# A nanobody against a Pseudonocardiaceae alkylhydroperoxidase

A helical leucine lies at the heart of this site on an alkylhydroperoxidase from Pseudonocardiaceae, with aromatic side chains to one side and histidines and glutamates to the other. The binder is a 116-residue nanobody. All structures and outcomes described here are computed, and none has been measured.

Target sequence: MLDPGKGAAFTALGELAKAAEENSSLSSGLRELIKLRCSQLNGCEYCVRLHSAHREEAPELFDNLPEWRTHPAFTGRERAALALAEAVTLVHAGQVSRPLLEAAMREFGEAGTRELLWIAIVINSYNRLAISTRFA

Starting nanobody: QVQLVESGGGLVRTGGSLRLSCAASGSNFLHLVTKWYRQAPGLQREWIATIHPFGSLAYASSVEGRFTGSRENEETVYLYLNNLEPEDTAVYYCEVEDIKEDESYWGQGTQVTVSS

Computed backbone of the complex, before any changes:
């Protein structure tokens, strides 16, 4: 089976991942929720297990993540981040709408929104790598 | 079977820095999640940081901005403790969780002492 963790491209992706979150204005918890949700949408079982390892920090949010749109535990700020991350993940099925982007910018500013976009792009890249190599 | 070697720690003055090390071998590092905990005398063990194999990091709010984790290579993870305060005095532990085998391995603990 092809090992996804070998090669210069994997190393470079790791550096991009670090840069995307360096000096982040987003809490570590929110960043992990984003990664978990994207992984759920893509069906990356390995990535779901990996990012579920943080569950104990916020079990109510992690356990109810698929229902984030309606579950009362999620704040407006968290919902704006998750909505943007889902749109990035599902970009093949639709656009990132202007109202969605503007809602993210209201909550996170321009820099925070850029950070959200890169976090979503990076986790999607890892999802694709793990899925494509059938990494379990 | 994961073999785990933990090192670092020591005595440092307020405002100082230390680097803790956790090295794990015997399994594919992509299955290993490294977590750091600390325990001050008479208190419960407190989670402080998680380092994922893909480079993702999470921190407890009490240390975010001051502590930084990094993966040095496939075996070794570091935790950099910066701007240390006396309240950071504790025994620090790394836990390596193998998410494929559903097993956890713990370091022996290393003392960090921050003097005024």

Numbering runs sequentially along each chain, without an antibody scheme. Mutations always belong to the binder, and each mutant is built on the running best, initially the starting nanobody.

## L30V, P53S and F54S

In CDR1, Leu30 packs against target Phe10 and Phe135. In CDR2, Pro53 rests on the target's central Leu50, while Phe54 contacts that leucine, Phe10, Tyr46 and Tyr126. The mutant underperforms badly in silico, and no reliable pose emerges. Removing so much nonpolar surface at once is a plausible cause.

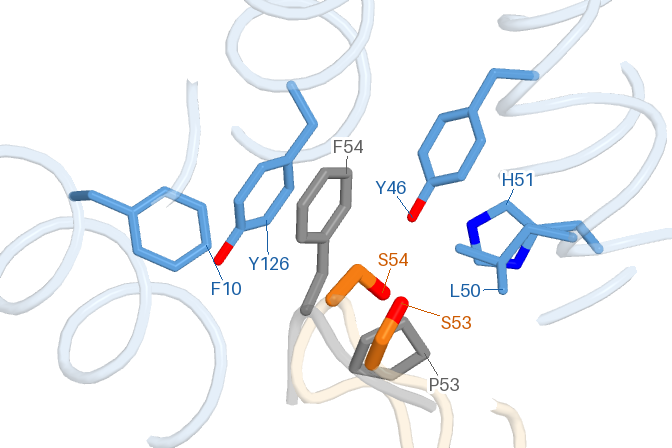
F54S and P53S are laid onto the earlier pose, with old side chains gray, new ones orange, and target Phe10, Tyr46, Leu50 and Tyr126 blue. In every panel, a dashed line is a polar contact in that particular model; only those that persist from model to model count as bonds in the text.

## F29H, F54I and S56R

Phe29 in CDR1 has no lasting target contact, Phe54 lies on the aromatic patch, and Ser56 in CDR2 hydrogen-bonds to target Lys35. Together, the replacements underperform in silico. His29 stays unengaged, and Ile54 keeps only target Leu50 and Tyr126. Arg56 forms a salt bridge with target Glu32, but binder His52 loses its bond to that glutamate, suggesting that the long arginine displaces existing interactions.

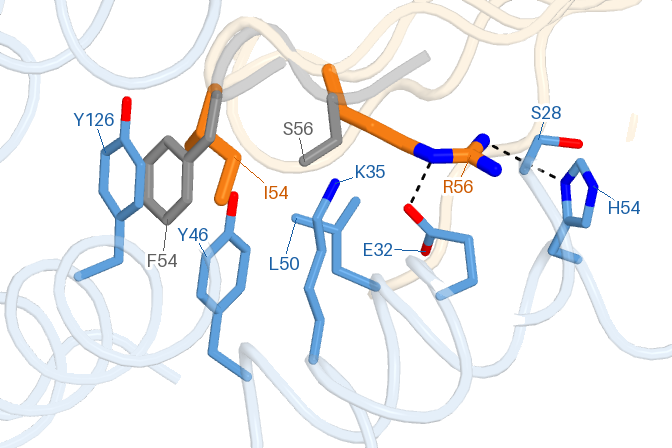
F54I and S56R are shown with target Glu32, Lys35, Leu50, His54 and Tyr126.

## T34R, F54L and A58T

Thr34 in CDR1 makes no steady contact, Phe54 covers the aromatic patch, and Ala58 in CDR2 packs against target His54. This mutant draws level with the running best. Arg34 finds no partner, Leu54 keeps the phenylalanine's contacts except target Tyr46, and Thr58 shifts to target Ser28. The tie could conceal opposing effects.

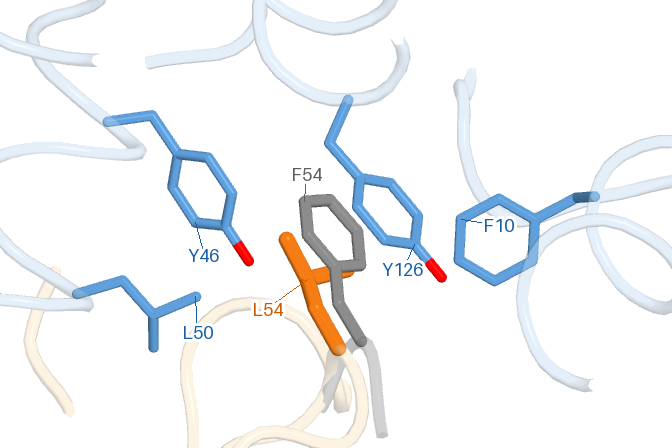
F54L is shown with target Phe10, Tyr46, Leu50 and Tyr126.

## H52K

His52 in CDR2 hydrogen-bonds to target Glu32 and leans on Leu50. Lysine leaves the prediction essentially unchanged. It forms a salt bridge with the glutamate and touches target Leu50 and His51, but the cost of desolvating and ordering a flexible side chain may cancel the gain.

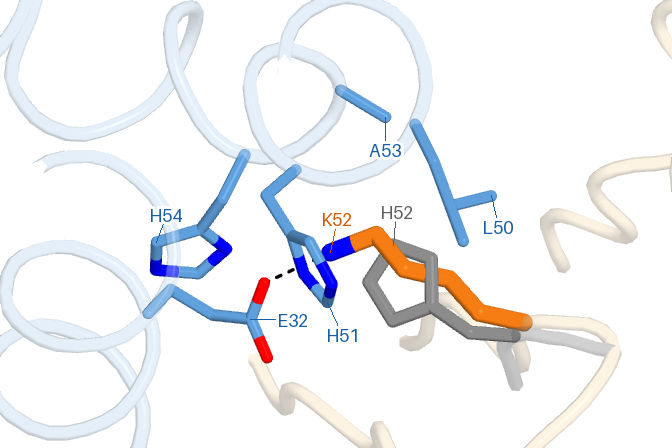
H52K is shown with target Glu32, Leu50, His51 and His54.

## H52D

The same histidine, beside target Glu32 and Leu50, now becomes aspartate. In silico, the mutant outperforms the running best by a wide margin and replaces it. Asp52 keeps the leucine contact, and it packs against and hydrogen-bonds to target His54. A short acceptor seems to suit that histidine well enough to outweigh the like charge of nearby Glu32.

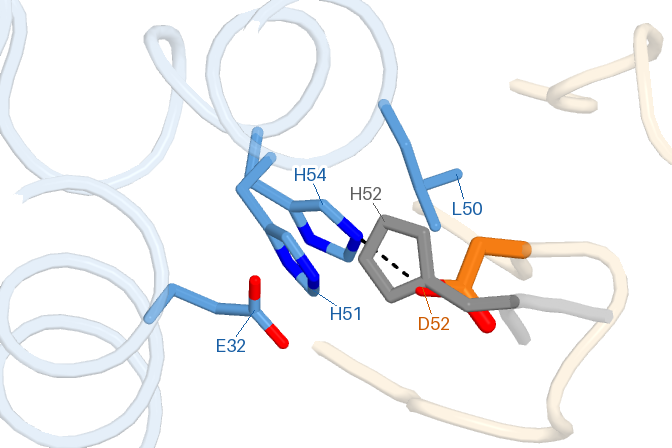
H52D is shown with target Glu32, Leu50, His51 and His54.

## K35R, D52Q and E97A

Binder Lys35 in CDR1 hydrogen-bonds to the backbone of target Ala53, which Glu97 in CDR3 only grazes, and Asp52 engages target His54. The mutant underperforms heavily in silico. The pose shifts, Arg35 loses the backbone bond, Ala97 has no steady partner, and Gln52 bonds to target Glu32 and His51 instead of His54. Either lost bond could contribute.

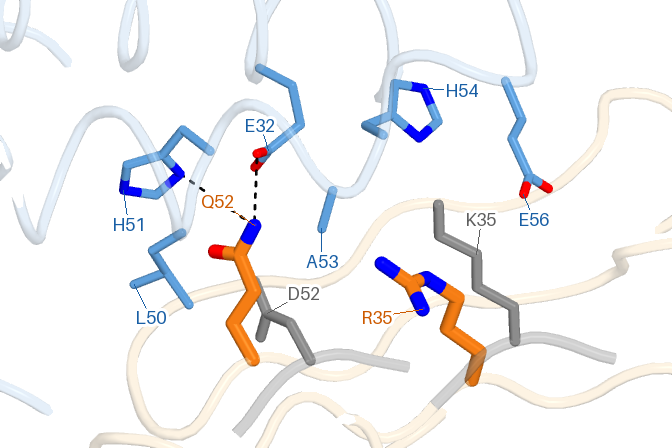
D52Q and K35R are shown with target Glu32, His51, Ala53, His54 and Glu56.

## L30I, D52R and I99L

Leu30 touches target Phe135, Asp52 bonds to target His54, and Ile99 in CDR3 lies across target Tyr46, Arg49 and Leu50. Again the mutant underperforms severely in silico. Ile30 and Leu99 retain their predecessors' partners, whereas Arg52 trades the histidine for a salt bridge to target Glu32, and the pose moves. Position 52 is the likeliest culprit, although it is not isolated here.

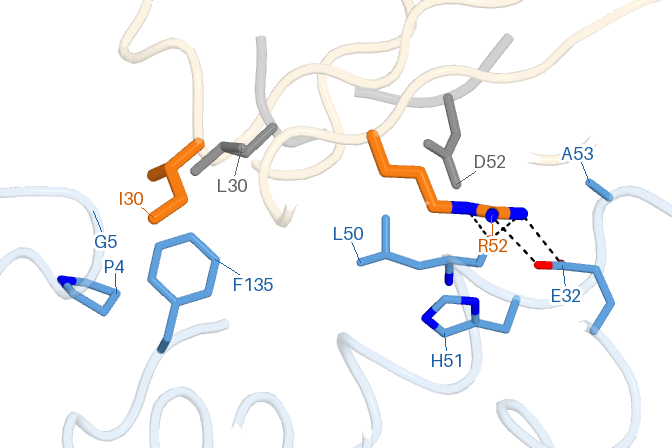
D52R and L30I are shown with target Glu32, Leu50, His51 and Phe135.

## A58S

Ala58 now sits against target Glu57. Serine makes no appreciable difference, and alanine stays. The hydroxyl bonds to target His54, while binder Ser56 exchanges target Glu32 for Lys35, so the polar contacts may simply be rearranged at little net gain.

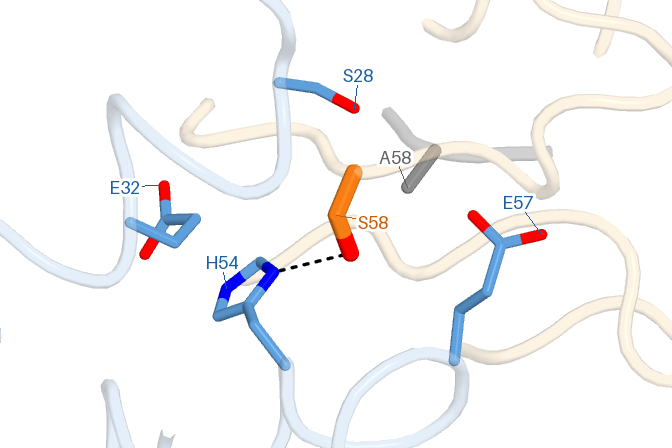
A58S is shown with target Ser28, Glu32, His54 and Glu57.

## D102E

Asp102 in CDR3 has no persistent partner on the target. The glutamate mutant ties with the running best. Its extra methylene brings it into a salt bridge with target Arg49, which may be too solvent-exposed to add much.

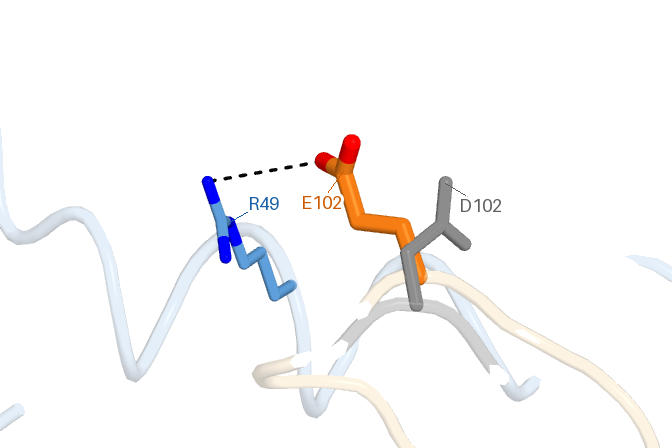
D102E is shown with target Arg49.

## P53I

Pro53 packs on target Leu50. With isoleucine there, the design underperforms sharply in silico. Ile53 loses the leucine and merely brushes target Tyr46. A bulky, β-branched residue probably fits this CDR2 turn poorly.

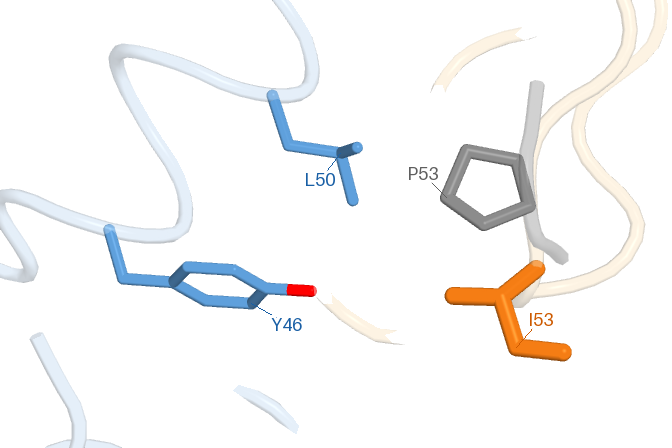
P53I is shown with target Tyr46 and Leu50.

## V33L, T50P and I99D

Val33 in CDR1 contacts target Ala53, Thr50 in CDR2 skims target His54, and Ile99 covers target Tyr46, Arg49 and Leu50. The combination underperforms drastically in silico and yields no trustworthy complex. Aspartate would put charge against a largely nonpolar surface, and proline could disrupt a β-strand, but their effects cannot be separated from that of Leu33.

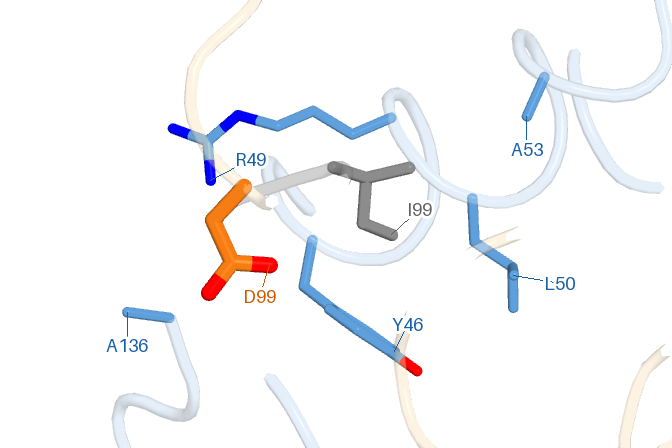
I99D is laid onto the earlier pose, with target Tyr46, Arg49, Leu50 and Ala53.

## F54L

In the running best, Phe54 touches target Tyr46 and Leu50. Leucine, introduced alone this time, outperforms it in silico and is carried forward. Leu54 packs against target Leu50 and Tyr126, and binder Ser56 regains its bond to target Lys35. The smaller side chain may settle more easily alongside Asp52, which the earlier leucine mutant lacked.

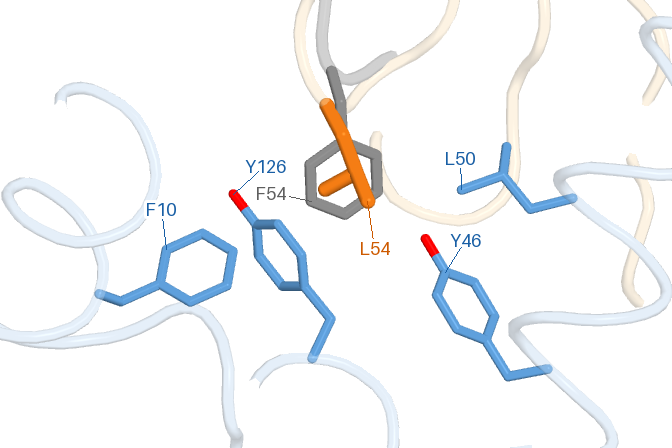
F54L is shown with target Phe10, Tyr46, Leu50 and Tyr126.

## L30F

Leu30 contacts target Phe135 and bonds through its backbone to target Tyr46. Phenylalanine performs on a par with it. The ring adds packing on target Phe10 and Tyr46, but binder His31 loses Phe135, perhaps offsetting the gain.

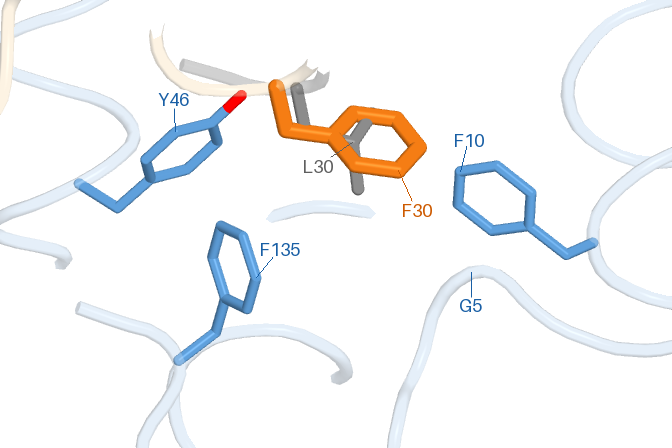
L30F is shown with target Phe10, Tyr46 and Phe135.

## H31F, P53G and A58S

His31 in CDR1 packs on target Tyr46 and Phe135 and bonds to the backbone of Ala136. Pro53 touches target Leu50, and Ala58 target Glu57. The mutant outperforms the running best in silico, and all its mutations are kept. Phe31 packs against each of the histidine's partners, Gly53 has little contact with the leucine, and Ser58 bonds to target His54. Since A58S alone was neutral, the benefit may come from a more hydrophobic ring, a less crowded turn or the combination.

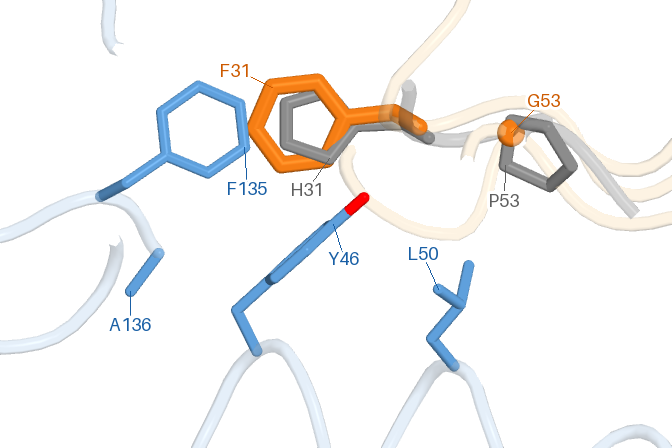
H31F and P53G are shown with target Tyr46, Leu50, Phe135 and Ala136.

## L54I

Leu54 now reaches target Phe10 as well as Leu50 and Tyr126. Its isomer fares about equally, so leucine remains. Ile54 gives up Phe10 but holds the others, which suggests that they suffice for an aliphatic residue here.

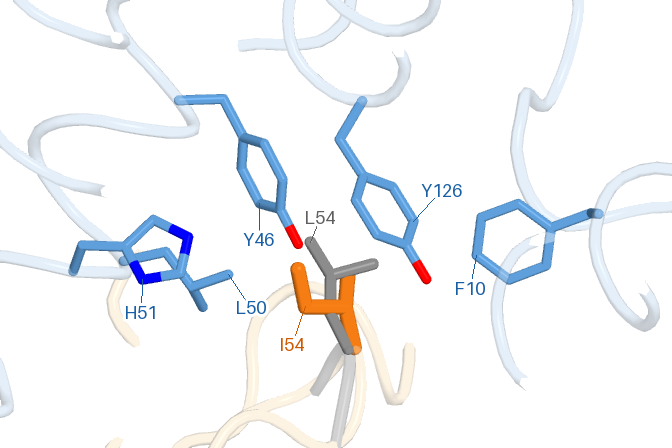
L54I is shown with target Phe10, Leu50 and Tyr126.

## K100A

Lys100 in CDR3 makes only glancing contact with target Arg49 and Ala136. Truncation leaves the outcome much the same and is not adopted. Ala100 still grazes the arginine, and the lysine side chain apparently contributes little.

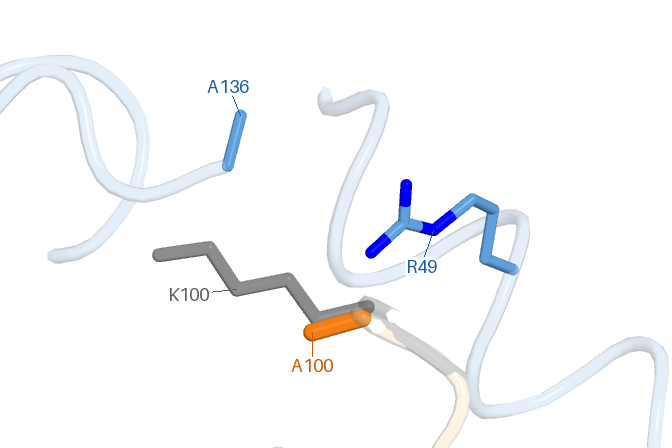
K100A is shown with target Arg49 and Ala136.

## The resulting design

The best design carries H31F, H52D, P53G, F54L and A58S. It greatly outperforms the starting nanobody in silico, and its interface is predicted with confidence.

Final nanobody: QVQLVESGGGLVRTGGSLRLSCAASGSNFLFLVTKWYRQAPGLQREWIATIDGLGSLSYASSVEGRFTGSRENEETVYLYLNNLEPEDTAVYYCEVEDIKEDESYWGQGTQVTVSS

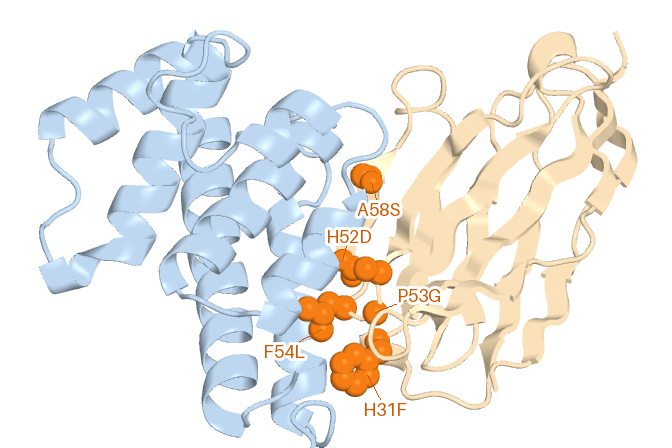
The final complex shows the target in pale blue, the binder in pale orange and the mutated side chains as orange spheres.

## What this target wants from a binder

The predictions favor hydrophobic cover for target Phe10, Tyr46, Leu50, Tyr126 and Phe135. On the binder, this means leucine or phenylalanine at 30, leucine or isoleucine at 54, and the retained Ile99, with Phe31 supported as part of a combination.

Around target His54 they favor short polar side chains, above all binder Asp52, with Ser58 a compatible neighbor. The modelled interface also keeps binder Lys35 against target Ala53 and Glu56, and binder Ser56 between target Glu32 and Lys35.

Binder position 53 appears to need a compact residue, proline or glycine, and isoleucine is best avoided there. The predictions also discourage removing several hydrophobic contacts together or giving up Asp52 for a longer residue. New salt bridges to target Glu32 or Arg49 bring no computed advantage in any mutant that forms them.